The target was a bacterial cupin domain protein.

Target sequence: MLIDFEQLDETEIKNFYGGTQSTYARMFADESNRIMRGRLAPGASIGPHTHETGSEIIFILSGTGKAFCGGATEALTPGMCHYCPKGHTHSLTADGAEALVFFAVVPQQ

Starting nanobody, numbered sequentially along the chain: QLQLVESGGGLVQAGGSMRLSCAASRNIAFDSVGWHRQAPGKQRELVAKILYTLTTYADSVKGRFTISRDNTKNTVYLQMNSLKVEDTAVYYCAARSFDSRHEYWGQGTQVTVSS

Nothing here was measured; every structure and every effect on binding is a computed prediction.

## Step 1: D99Q

Predicted affinity following D99Q turned out about the same. In the binder's CDR3, Gln99 reproduced the hydrogen bonds of Asp99 to target Tyr17 and His51, along with its backbone bonds to Glu52 and Thr53. The negative charge therefore seemed dispensable. The starting design remained the running best.

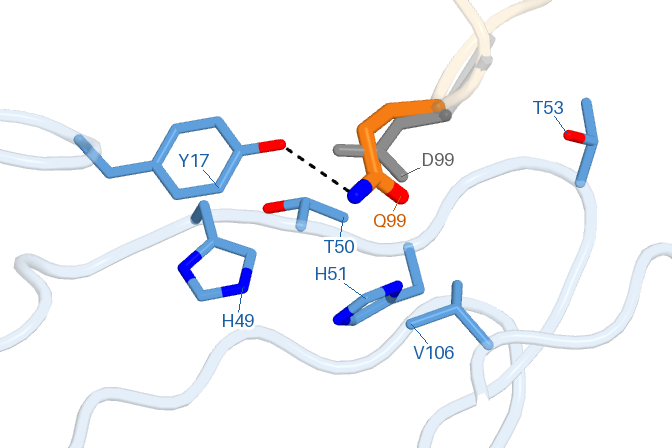
D99Q near target Tyr17, His51 and Thr53, with the old side chain gray, the new one orange and target residues blue. Only one of the repeated predictions is pictured each time, with dashes for its possible hydrogen bonds; a bond that most other predictions lack is treated as absent in the text.

## Step 2: Y52D

For Y52D in CDR2, the predicted outcome was a large gain of affinity. Binder Tyr52 had hydrogen-bonded to target Thr11 and the Met27 backbone while resting against Met27 and Ala29. Asp52 instead bonded to the backbone of target Ala29, and binder Leu51 also settled against that alanine. The shorter side chain may have let the loop fit this strand more closely. The swap was kept.

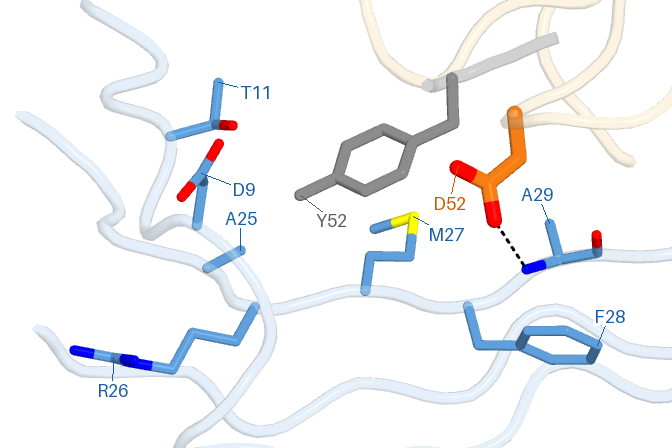
Y52D beside target Thr11, Met27 and Ala29.

## Step 3: L51A and L54I

Carrying L51A and L54I, the binder was predicted to bind far more weakly than the running best. Its Leu51 had covered target Ala29 and Asp30, whereas Ala51 made no lasting contact, and neighboring Asp52 lost its hydrogen bond. Position 54 only grazed the target either way, so the missing bulk at 51 was the likelier cause. Both swaps were dropped.

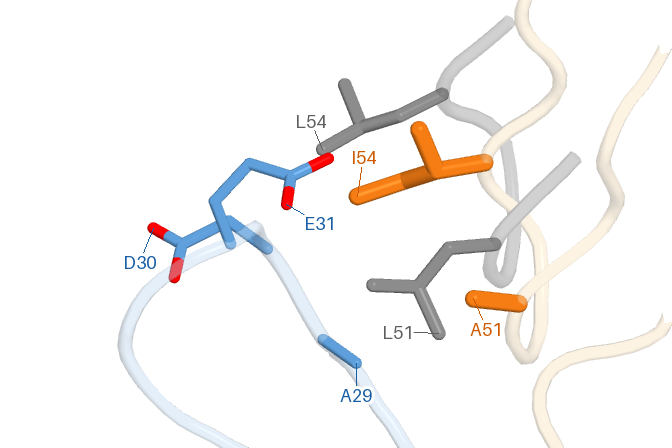
L51A and L54I beside target Ala29, Asp30 and Glu31.

## Step 4: D52M and L54N

Grafting D52M and L54N onto the running best loosened its predicted grip. Binder Met52 lay against target Met27 and Ala29 but did not replace the aspartate's hydrogen bond, and Asn54 found no steady partner. CDR3 also lost hydrogen bonds to target Glu52. Added nonpolar contact apparently failed to repay these polar losses, and the pair was set aside.

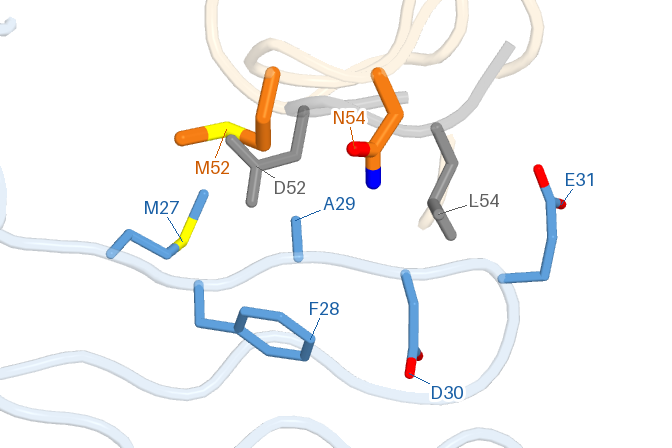
D52M and L54N near target Met27, Ala29 and Glu31.

## Step 5: A29T and F30M

Computed affinity following A29T and F30M in CDR1 turned out lower. Binder Thr29 reached target Ile13. The ring of binder Phe30 had lain against target Thr11, Ile13, Ala25 and Met27, while the flexible Met30 met Phe16, Met27, Arg34 and Met36. Binder Asp52 and Ser100 lost their hydrogen bonds, which may have outweighed the new contacts. Neither swap was kept.

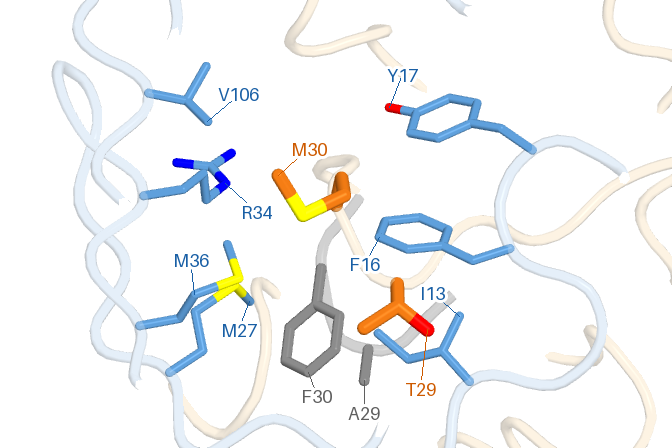
A29T and F30M near target Ile13, Phe16, Met27 and Met36.

## Step 6: D52F and L54I

For D52F with L54I, the predicted outcome was a loss of affinity. Binder Phe52 leaned on target Thr11 and Met27 and gave up the bond to the Ala29 backbone, while Ile54 stayed marginal. The whole binder shifted, and its Ser100 lost a hydrogen bond to target Glu52. As with tyrosine, a ring at 52 seemed to fit poorly. The running best stood.

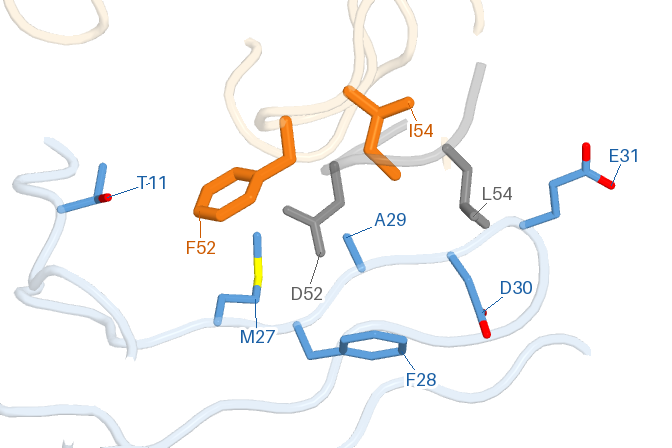
D52F and L54I near target Thr11, Met27 and Ala29.

## Step 7: K49Y

Carrying K49Y, the binder was about level with the running best in predicted binding. Its Lys49 in CDR2 had only brushed target Glu31, and Tyr49 made no steady contact, so there was probably little to lose. Lysine stayed.

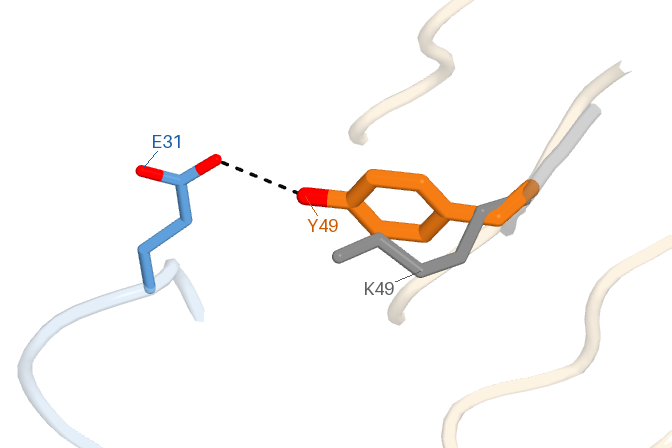
K49Y near target Glu31.

## Step 8: S32Y and R101K

Grafting S32Y and R101K onto the running best improved its modelled grip. In CDR1, Tyr32 formed a hydrogen bond to target Gln108 that serine had not made. In CDR3, Lys101 kept a backbone bond to target Glu52 and contact with Thr53, without the arginine's close approach to the like-charged target Lys86. The new bond, reduced repulsion or both could have helped. Both swaps were carried forward.

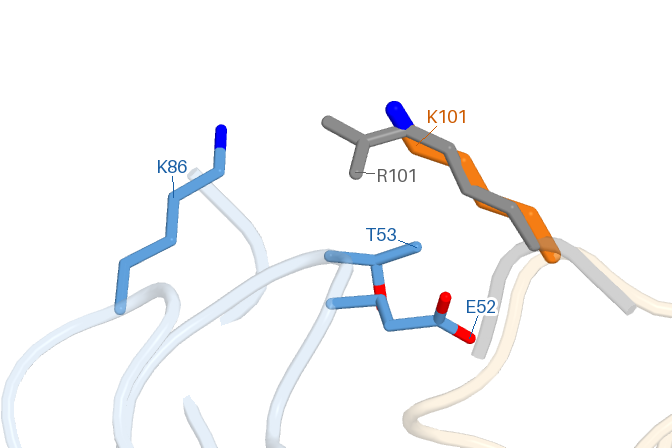
R101K near target Glu52, Thr53 and Lys86.

## Step 9: F30W and Y32H

Predicted affinity after F30W and Y32H came out lower. The bulkier binder Trp30 stayed on target Met27 but traded Thr11 for Arg34. Binder His32 lost the bond to target Gln108, and binder Phe98 lost its backbone bonds to target Thr53 and Gln108. Either swap could have been responsible, and neither was kept.

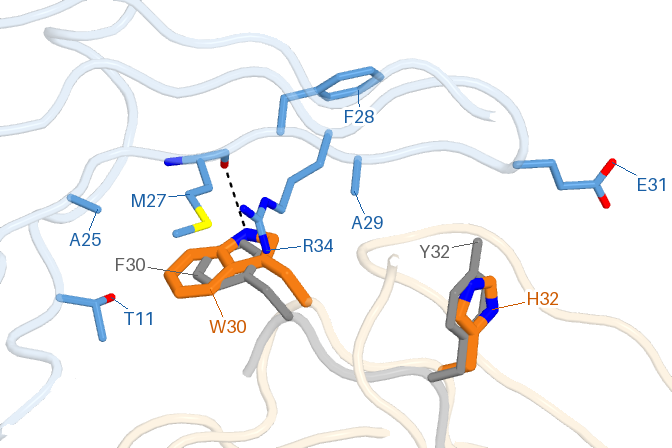
F30W and Y32H near target Thr11, Met27 and Arg34.

## Step 10: Y32S and D52G

For Y32S with D52G, the computed outcome was a loss of affinity. Shortening these side chains removed the hydrogen bonds from binder position 32 to target Gln108 and from position 52 to the target Ala29 backbone. Both losses plausibly contributed, and the running best was unchanged.

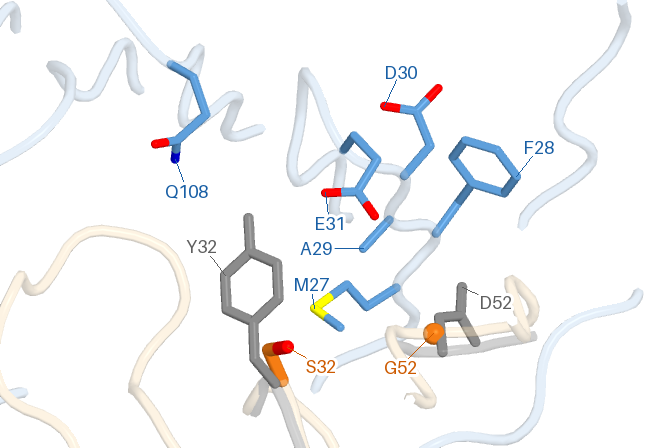
Y32S and D52G near target Ala29 and Gln108.

## Step 11: N27I and L51T

Carrying N27I and L51T, the binder was greatly impaired in predicted binding, and the pair was dropped. The variant could not be placed reliably, so its contacts were unknown. Binder Asn27 had only skimmed target Thr11 and Glu12, whereas binder Leu51 had rested on target Ala29 and Asp30. As in step 3, suspicion fell on losing the leucine.

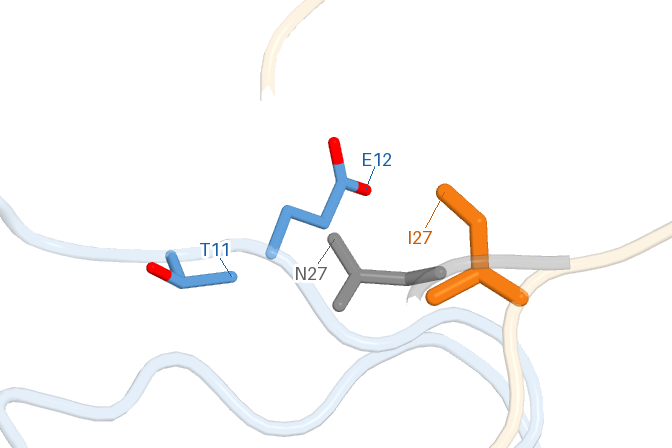
N27I near target Thr11 and Glu12, with the variant laid onto the earlier design's pose.

## Step 12: D52V and S100Y

Adding D52V and S100Y to the running best sharply loosened its predicted grip, and no dependable binding arrangement emerged. Valine could not supply the side-chain bond of binder Asp52 to target Ala29, and tyrosine may have been too large where binder Ser100 had bonded to target Glu52. Neither swap was retained.

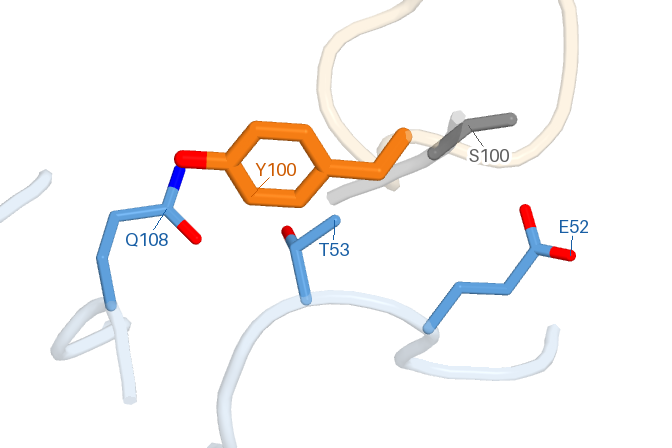
S100Y near target Glu52, Thr53 and Gln108, superimposed on the earlier design's pose.

## Step 13: F98N and S100R

For F98N with S100R, the predicted outcome was a large loss of affinity, with the binder's placement left uncertain. Its Phe98 had nestled among target Asn33, Arg34, Val106 and Gln108. A small polar asparagine would probably fill that space poorly, and arginine might have crowded the serine's site by target Glu52. Both swaps were discarded.

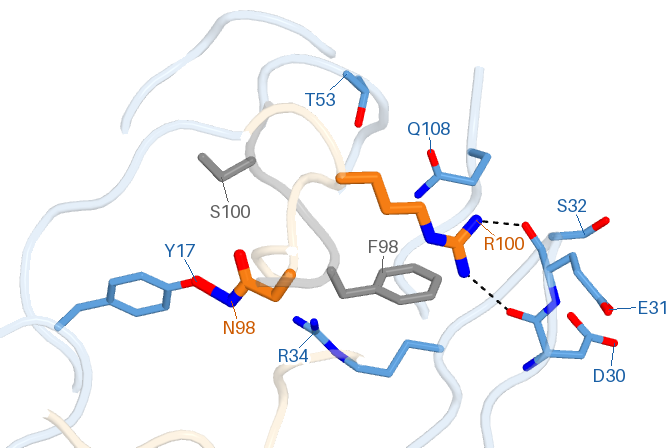
F98N and S100R near target Arg34, Thr53 and Gln108.

## Step 14: T55I and F98Y

Carrying T55I and F98Y, the binder improved on the running best in predicted binding. Its Tyr98 preserved the phenylalanine's contacts and added hydrogen bonds to the target backbone at Asp30, Asn33 and Arg34. Binder position 55 had no steady contact before or after, making the new hydroxyl the likelier explanation, although it was not tested alone. Both swaps were kept.

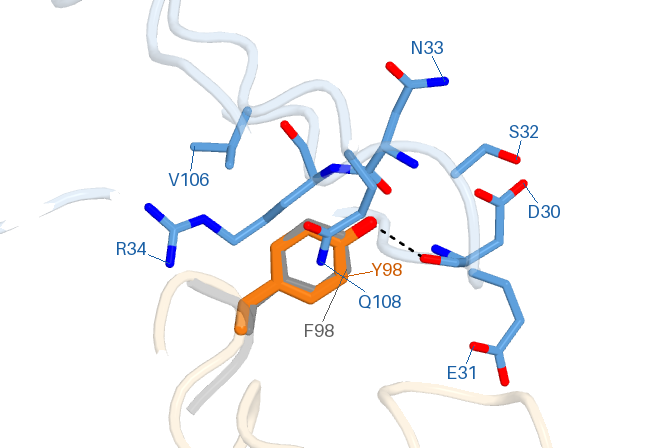
F98Y among target Asp30, Asn33, Arg34, Val106 and Gln108.

## Step 15: Y32L and S100N

Grafting Y32L and S100N onto the running best greatly weakened its predicted hold, leaving no trustworthy model of the complex. Leucine lacked the hydroxyl with which binder Tyr32 had reached target Gln108, and asparagine may have disturbed the bond from binder Ser100 to target Glu52. The pair was dropped.

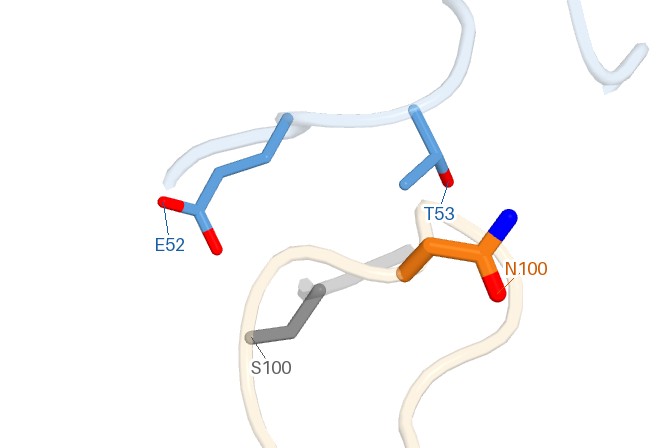
S100N near target Glu52 and Thr53, overlaid on the earlier design's pose.

## Step 16: D52G

Predicted affinity following D52G alone turned out lower. Binder Gly52 neither touched target Ala29 steadily nor bonded to its backbone. CDR1 gained contacts with target Glu12 and Ile13 but lost its bond to Gln108. This suggested that aspartate contributed through its own interactions as well as its small size. Asp52 stayed.

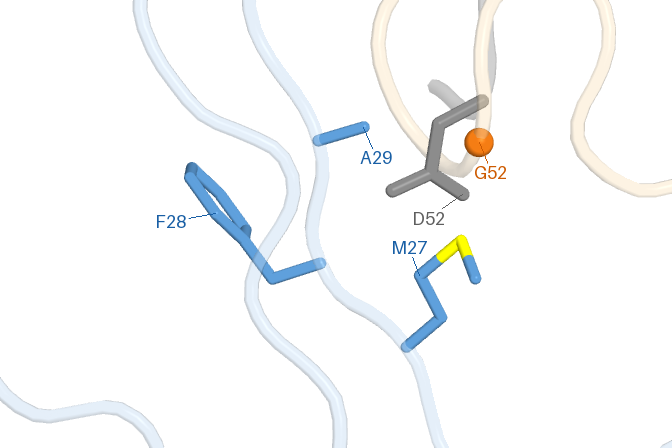
D52G beside target Met27, Phe28 and Ala29.

## The final design and what the predictions favored

The best design overall came from step 14. It carried S32Y, Y52D, T55I, F98Y and R101K, and was predicted to bind far better than the start.

Final sequence: QLQLVESGGGLVQAGGSMRLSCAASRNIAFDYVGWHRQAPGKQRELVAKILDTLITYADSVKGRFTISRDNTKNTVYLQMNSLKVEDTAVYYCAARSYDSKHEYWGQGTQVTVSS

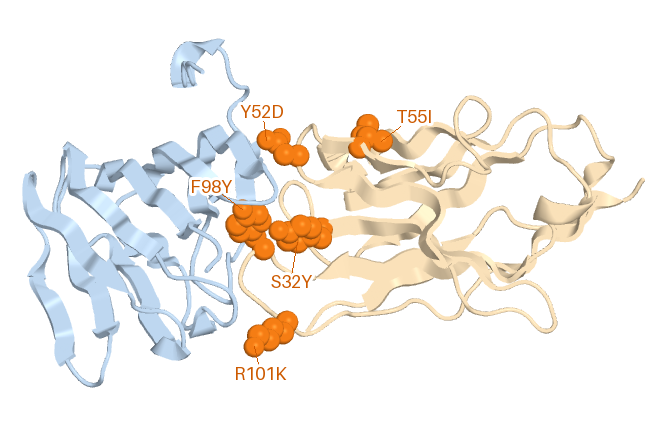
The whole final complex, with the target pale blue, the binder pale orange and side chains that differ from the start as orange spheres.

The predictions favored a binder that paired nonpolar packing with hydrogen bonds to the target's backbone. The clearest preference was in CDR2, for a short hydrogen-bond acceptor, Asp52, at target Ala29, with binder Leu51 supplying bulk alongside. In CDR3 they favored Tyr98, its ring against target Arg34 and Val106 and its hydroxyl toward the backbone. Next along that loop came aspartate or glutamine at 99, then a small polar Ser100 and Lys101 beside target Glu52. In CDR1 they favored Phe30 against target Met27 and the long polar reach of binder Tyr32 to target Gln108.

The changes to avoid were glycine or bulky side chains at binder position 52, smaller residues at 51, larger ones at 100, loss of the ring at 98, and replacement of Phe30 or Tyr32. Apart from those at position 52, these warnings rested entirely on paired swaps and were correspondingly less certain.